The starting design was a 69-residue helical minibinder, modelled with its first two helices against nucleoside 2-deoxyribosyltransferase from Burkholderiales.

Target: MGVSPLVAVMALAGVKMKSVYLAGFDVFRPDARQWGATLKDLCSKYGFMGLYPLDNEAPRSLSGSELALWIYRANISLIQQADMVAANVNAFRGAEPDSGTVFEVGYAAALGKPVWVYTDDARPLIKQVPVIRAPGSPVYTDTQGYTVEDFGLNLNLMVACSAQVVIGSVEDCLSEMAEHA

Starting binder: SRLRFMSSHARRRYFRLALKLAEKIENGDGSLTEETFRRIIELLRRAVRRAENGESPDAELDEIERLLA

In silico complex, binder last:
Amino acid sequence: MGVSPLVAVMALAGVKMKSVYLAGFDVFRPDARQWGATLKDLCSKYGFMGLYPLDNEAPRSLSGSELALWIYRANISLIQQADMVAANVNAFRGAEPDSGTVFEVGYAAALGKPVWVYTDDARPLIKQVPVIRAPGSPVYTDTQGYTVEDFGLNLNLMVACSAQVVIGSVEDCLSEMAEHA
Amino acid sequence: SRLRFMSSHARRRYFRLALKLAEKIENGDGSLTEETFRRIIELLRRAVRRAENGESPDAELDEIERLLA
């Protein structure tokens, strides 16, 4: 069975380890599987069992959209199993976090699971993107004329309000999670 | 969590020692007897009970570390 020796030891000691789904663009790294192992080791260091999207192996016969659907369902299943989520919401391919990660944050929040997000950037959004504020205007706009949020938050309000926000690395995040567990 | 009454330092030490036991089991290198394994499990249980009762788990953690040395 897939029960880790640490989980087995802790169960024998009468302690249930909480599981953490590890969301983030990290799955797109060239070393994503090795990084996943590192993330799970960090989870163990702080008393958590890490669940990583690449832990699942899709059937080799799948490709294209069928493979995508399989991965989607596998990740949804991991989130459903997890006690909580830790998500990397650093900017990816632009100014915003990975959209798949944000989807997973929203899904976990809807399930009522504790969600923690981490990012290196503590600056409010108006400092993170190029903005314009015409004289007398009550709002900042981006270069395309869309309003930029000015709530003093470092993330889009849907993310910032749905999770506990940690400024720092995944290790900083896990450390904070352990203090509040 | 049953470990919530341990200080952050004691809790990290607890997990470090539990992980070291788990690694010895996984490696299967023969250095750990069944008797020693059972003793460590009992000490891990006692450490939790100590903390739940507002007592220090340090004596238990010290002995676990010695047995795993």
């Amino acid at each position: 069975m897939g029960v880790s020796p640490l989980v087995a030891v802790m169960a024998l000691a009468g302690v249930k380890m909480k599981s953490v789904y590890l969301a983030g663009f990290d799955v797109f790294r060239p070393d994503a599987r090795q990084w996943g192992a590192t993330l799970k080791d960090l989870c163990s260091k702080y008393g958590f069992m890490g669940l990583y999207p690449l832990d699942n192996e899709a059937p080799r016969s799948l490709s294209g959209s069928e493979l995508a659907l399989w991965i989607y369902r596998a990740n949804i299943s991991l989130i459903q199993q997890a006690d909580m989520v830790a998500a990397n919401v650093n900017a990816f391919r632009g100014a915003e976090p990975d959209s798949g990660t944000v989807f997973e944050v929203g899904y976990a929040a809807a399930l009522g699971k504790p969600v923690w997000v981490y990012t290196d950037d503590a600056r409010p959004l108006i400092k993170q993107v190029p903005v314009i504020r015409a004289p007398g205007s009550p709002v900042y706009t981006d270069t395309q004329g869309y309003t930029v949020e000015d709530f003093g938050l470092n993330l889009n309000l849907m993310v910032a309000c749905s999770a506990q926000v940690v400024i720092g690395s995944v290790e900083d995040c896990l450390s904070e999670m352990a203090e509040h567990a | 969590s049953r470990l919530r009454f341990m200080s952050s330092h004691a809790r990290r030490r607890y997990f470090r020692l539990a992980l070291k036991l788990a690694e010895k089991i996984e490696n299967g290198d023969g250095s750990l007897t069944e008797e020693t394994f059972r003793r460590i499990i009992e000490l891990l249980r006692r450490a939790v009970r100590r903390a739940e009762n507002g007592e220090s788990p340090d004596a238990e953690l010290d002995e676990i570390e010695r047995l795993l040395a």

Nothing here was measured: the structures were predicted, and each outcome came from comparing computed interfaces.

The binder mainly gripped a hydrophobic helix near the target's N-terminus. From binder helix 1, Tyr14, Phe15, Leu19, Leu21, Ala22 and Glu26 covered target Pro5, Leu6, Val9 and Met10. From helix 2, Phe37, Ile41 and Arg45 covered target Leu12 and Ala13. Binder Ser8 and Arg11 made a hydrogen bond and a salt bridge, respectively, to target Glu179.

Trial 1 combined R4I, S8Y and L21W, and was classed as strongly affinity-reducing in the prediction. Binder Arg4 had grazed target Ala181, Ser8 had bonded to target Glu179, and Leu21 had rested on target Val9. The variant could not be placed reliably, so crowding by the two new aromatic side chains is only a guess.

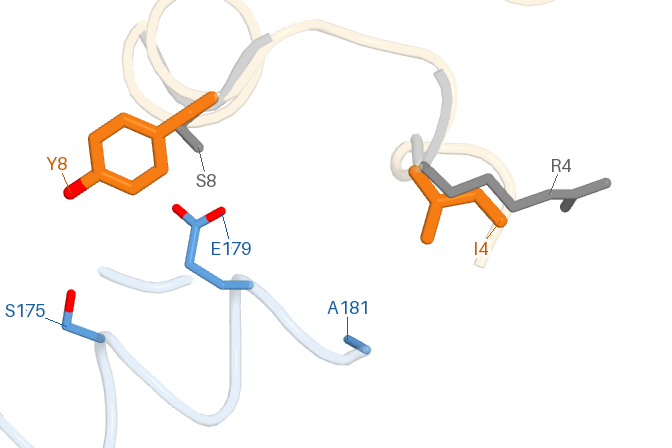
S8Y and R4I, overlaid on the earlier pose near target Ser175, Glu179 and Ala181, with old side chains gray, new ones orange and target residues blue. Only one of the repeated predictions is pictured each time, with dashes for its possible hydrogen bonds; a bond that most other predictions lack is treated as absent in the text.

For Y14I and L44M in trial 2, predicted affinity was compromised. Binder Tyr14 had lain against target Met10, whereas isoleucine only brushed target Val15. Binder Met44 settled onto target Ala13, but the salt bridge to target Glu179 and the contacts with target Gly14 and Val15 from the binder's N-terminal loop disappeared. A short, branched side chain may have lacked the ring's reach.

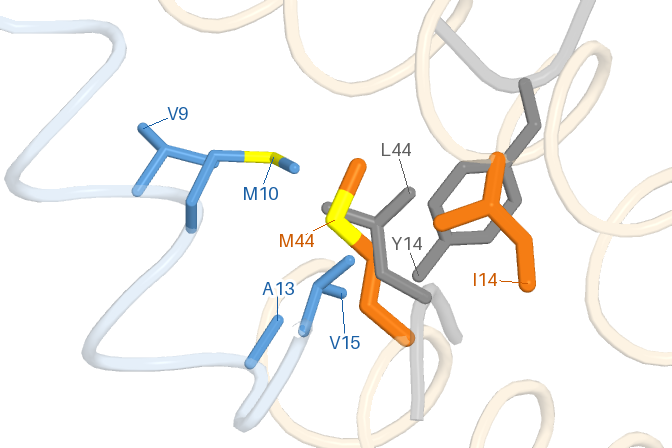
Y14I and L44M beside target Val9, Met10, Ala13 and Val15.

Applied to the starting binder in trial 3, S8T, F15N and L19W were predicted to be detrimental to binding. Thr8 lost the hydrogen bond to target Glu179, polar Asn15 gave up the packing against target Met10 and Gly47, and Trp19 only skimmed target Leu6. A new hydrogen bond from binder Arg12 to target Ser175 apparently did not compensate.

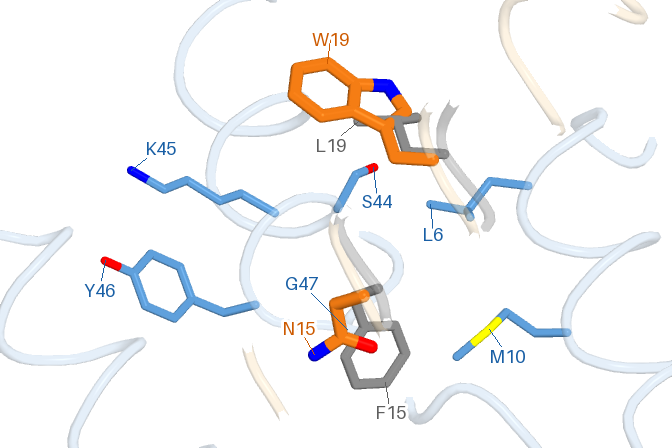
F15N and L19W with target Leu6, Met10 and Ser44 through Gly47.

With S8H and I41F in the sequence for trial 4, computed affinity was much lower. Binder Phe41 reached target Val9 as well as Leu12, but its neighbour Phe37 came off that leucine. His8 leaned on target Glu179 without serine's hydrogen bond, and binder Arg11 lost its salt bridge. The larger side chains seemed to gain contact at their neighbours' expense.

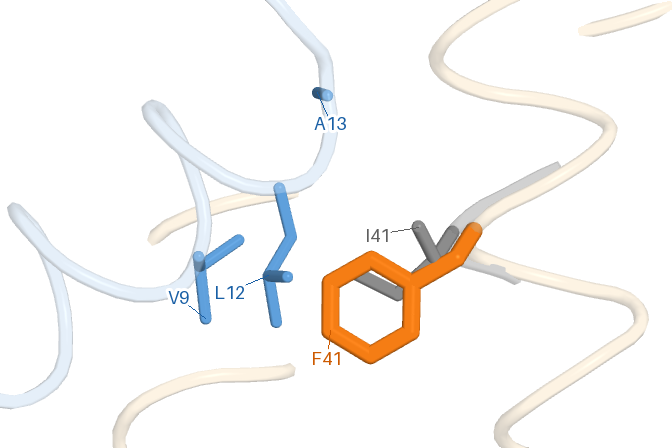
I41F next to target Val9, Leu12 and Ala13.

The trial 5 variant, carrying R12D, F15I, A18L and F37V, was expected to associate less readily than the running best. The pose shifted: binder Asp12 formed a salt bridge with target Lys40 but sat near the like charge of target Asp55, while Ile15 and Leu18 met target Met49. Binder Ser8 and Arg11 switched from target Glu179 to Asp41, and Val37 lost hold of target Leu12. With so much moving, no single cause stood out.

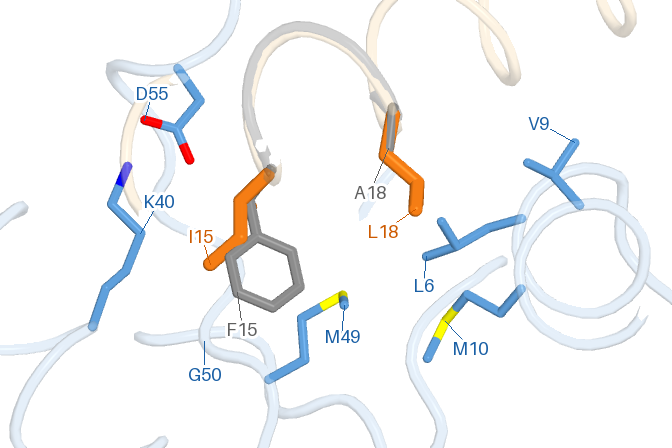
F15I and A18L near target Met10, Lys40 and Met49, with the old binder overlaid on the new pose.

In trial 6, R2F, R11K, L19E and L44Q rendered the modelled binder far less sticky, with no dependable pose. Binder Arg2 had donated a hydrogen bond to the backbone of target Gly14, which a phenyl ring cannot do. The other mutations shortened the salt-bridging residue and put polar groups where leucines had faced the target's hydrophobic helix. Any of these might have mattered.

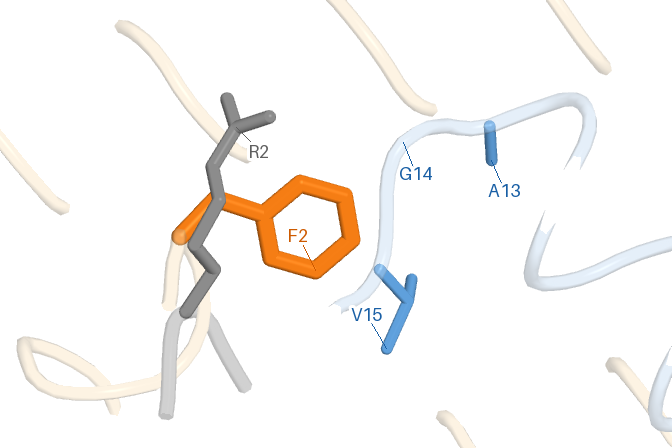
R2F beside target Ala13, Gly14 and Val15.

Trial 7 paired R11Y with A22L, and its computed classification was strongly affinity-reducing. Again the docking was too uncertain to interpret. Tyrosine lacks the charge that binder Arg11 had offered target Glu179, and leucine may have been too large where Ala22 had nestled against target Pro5 and Leu6. The starting design remained the running best.

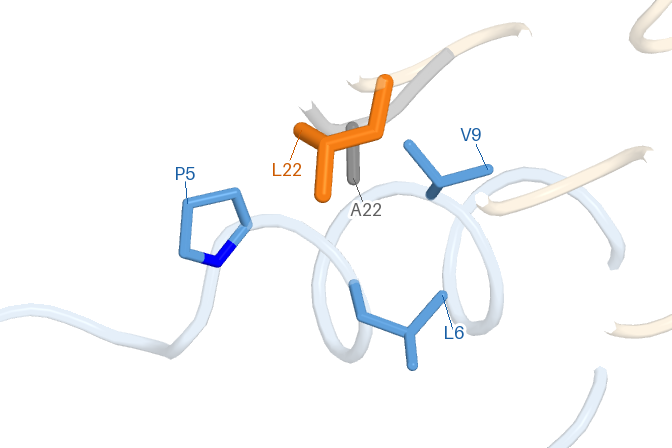
A22L with target Pro5, Leu6 and Val9.

For R12I and L19Q in trial 8, predicted affinity improved, and both were carried forward. Binder Arg12 had touched target Tyr46, while Ile12 lay against both Tyr46 and the adjacent Lys45. A neutral, hydrophobic residue plausibly suited that lysine's aliphatic stem better than another positive charge. Binder Gln19 only lightly touched target Leu6 and Ser44, leaving its contribution unclear.

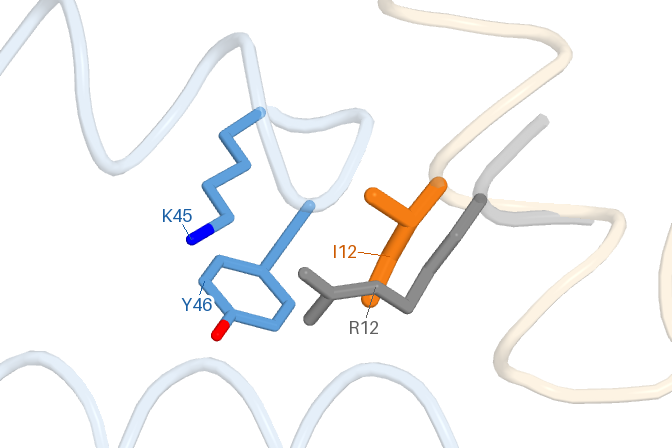
R12I beside target Lys45 and Tyr46.

Applied to this new running best in trial 9, Y14F, A18L, A22V and E26K were predicted to be highly detrimental. Binder Leu18 and Val22 both pressed on target Val9 while Leu21 lost it, suggesting crowding. Phe14 did not keep tyrosine's contact with target Met10, although Lys26 still met target Pro5.

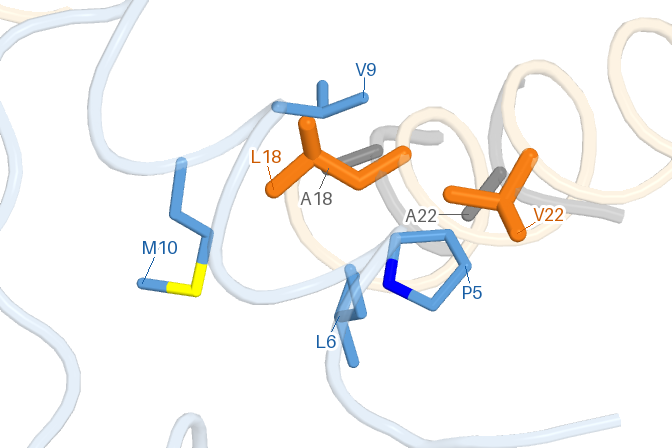
A22V and A18L among target Pro5, Leu6, Val9 and Met10.

Once Y14W, F15L and L21M were introduced in trial 10, modelled affinity was higher, and all three were kept. Binder Trp14 retained target Met10 and extended to Ala13 and Val15, a hydrophobic patch suited to a broad ring. Leu15 held the same target residues that phenylalanine had in the running best (Met10, Tyr46 and Gly47), and Met21 stayed on target Val9. The gain came despite binder Ile12 loosening from target Lys45 and Tyr46.

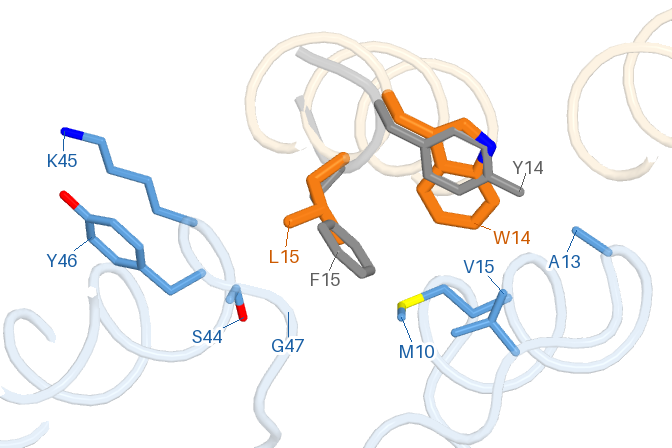
F15L and Y14W with target Met10, Ala13, Val15, Tyr46 and Gly47.

Trial 11 restored two starting residues through I12R and L15F, giving a variant expected to associate much less readily than the running best. Binder Ile12 had still grazed target Tyr46, but arginine found no stable partner. Phe15 touched the same residues as leucine, so the contacts hardly explained so large a drop. Charge near target Lys45 or a poorer fit of the ring could have contributed.

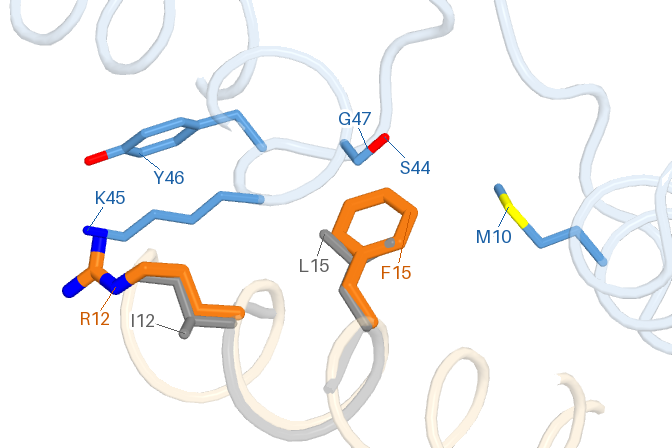
L15F and I12R near target Met10, Lys45, Tyr46 and Gly47.

In trial 12, I12M, Q19H, E35A and R38A made the binder stickier in the prediction, and this became the running best. Flexible Met12 recovered the packing against target Lys45 and Tyr46. His19 kept glutamine's contact with target Leu6, added target Ser44 and hydrogen-bonded to that serine's backbone. Binder positions 35 and 38 had no persistent target contact before or after, so the helix 1 mutations were the likelier contributors.

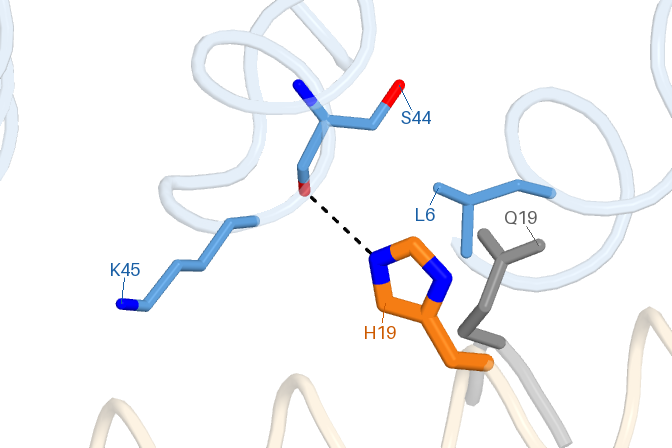
Q19H beside target Leu6, Ser44 and Lys45.

Trial 13, with H19D and R45I, was classed as affinity-reducing by the computation. Asp19 still touched target Leu6 and Ile45 still touched target Ala13, but the hydrogen bonds to the backbones of target Ser44 and Leu12 were gone. That suggested packing alone was a poor substitute at one or both sites.

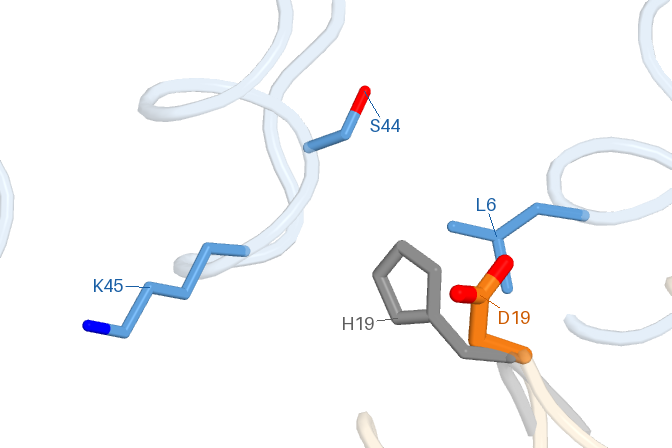
H19D with target Leu6, Ser44 and Lys45.

For W14F, M21L and E23D in trial 14, predicted affinity was essentially unaltered, and the running best stood. Phe14 kept target Met10 but lost Ala13 and Val15, Leu21 replaced methionine on target Val9, and binder position 23 stayed out of contact. Tryptophan's extra reach thus looked dispensable. Together with trial 11, this hinted that F15L mattered in trial 10, although it was never tested alone.

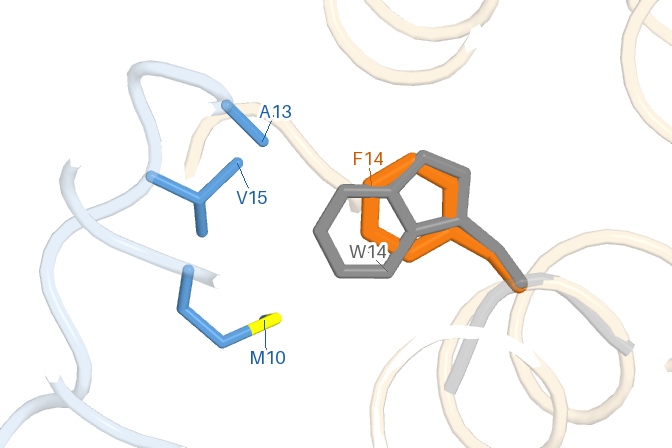
W14F next to target Met10, Ala13 and Val15.

Applied in trial 15, L15Q and H19L were predicted to be severely detrimental to binding, and no trustworthy pose emerged. Glutamine put a polar amide where binder Leu15 had covered target Met10, Tyr46 and Gly47, and a leucine side chain could not supply histidine's hydrogen bond to target Ser44. Either could have been responsible.

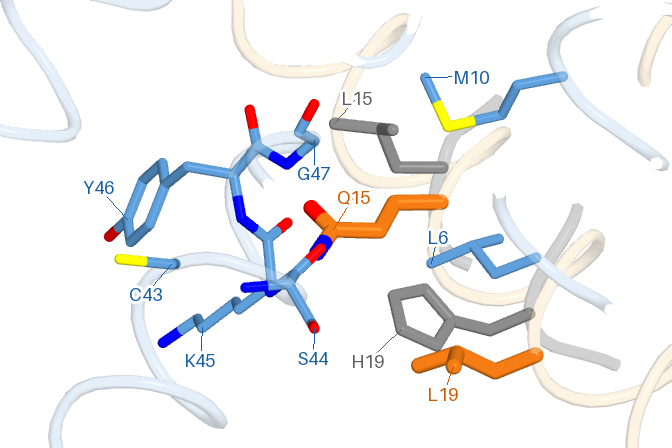
L15Q and H19L, overlaid on the earlier pose near target Leu6, Met10, Ser44 and Tyr46.

With H19F, F37I and I41V in place for trial 16, expected affinity was much lower. Phe19 kept target Leu6 but lost Ser44 and its hydrogen bond. Ile37 no longer reached target Leu12, though Val41 did. Binder Ser1 also lost a backbone hydrogen bond with target Ala181, and Met21 left target Val9, suggesting a wider loosening.

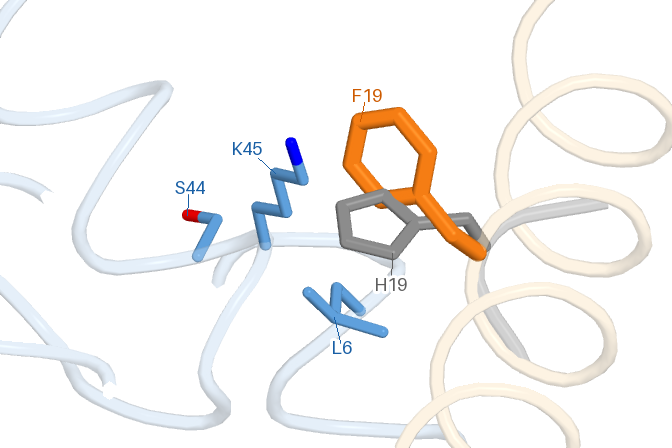
H19F beside target Leu6, Ser44 and Lys45.

The best design overall came from trial 12. It carried R12M, Y14W, F15L, L19H, L21M, E35A and R38A, had a confidently predicted interface, and ranked far above the start.

Final binder: SRLRFMSSHARMRWLRLAHKMAEKIENGDGSLTEATFARIIELLRRAVRRAENGESPDAELDEIERLLA

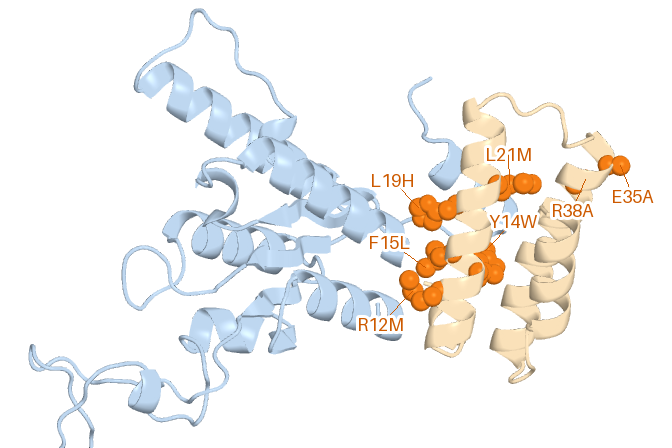
The final complex, with the target pale blue, the binder pale orange and side chains that differ from the start as orange spheres.

For this target, the predictions favored close hydrophobic cover from target Pro5 to Val15. On the binder, that meant an aromatic residue at 14, leucine at 15, methionine or leucine at 21, small alanines at 18 and 22, and Phe37 and Ile41 over target Leu12. Beside that core, they favored a hydrophobic residue such as methionine at 12 against target Lys45 and Tyr46, with Arg11 retained near target Glu179. Binder Arg2, His19 and Arg45 supplied hydrogen bonds to the target backbone.

Variants fared worse when they included polar residues at binder position 15, extra bulk at 18, 22 or 41, smaller residues at 37, charge at 12, or acidic or large hydrophobic residues at 19. Because the mutations always came in groups, each of these single-position preferences remains an inference.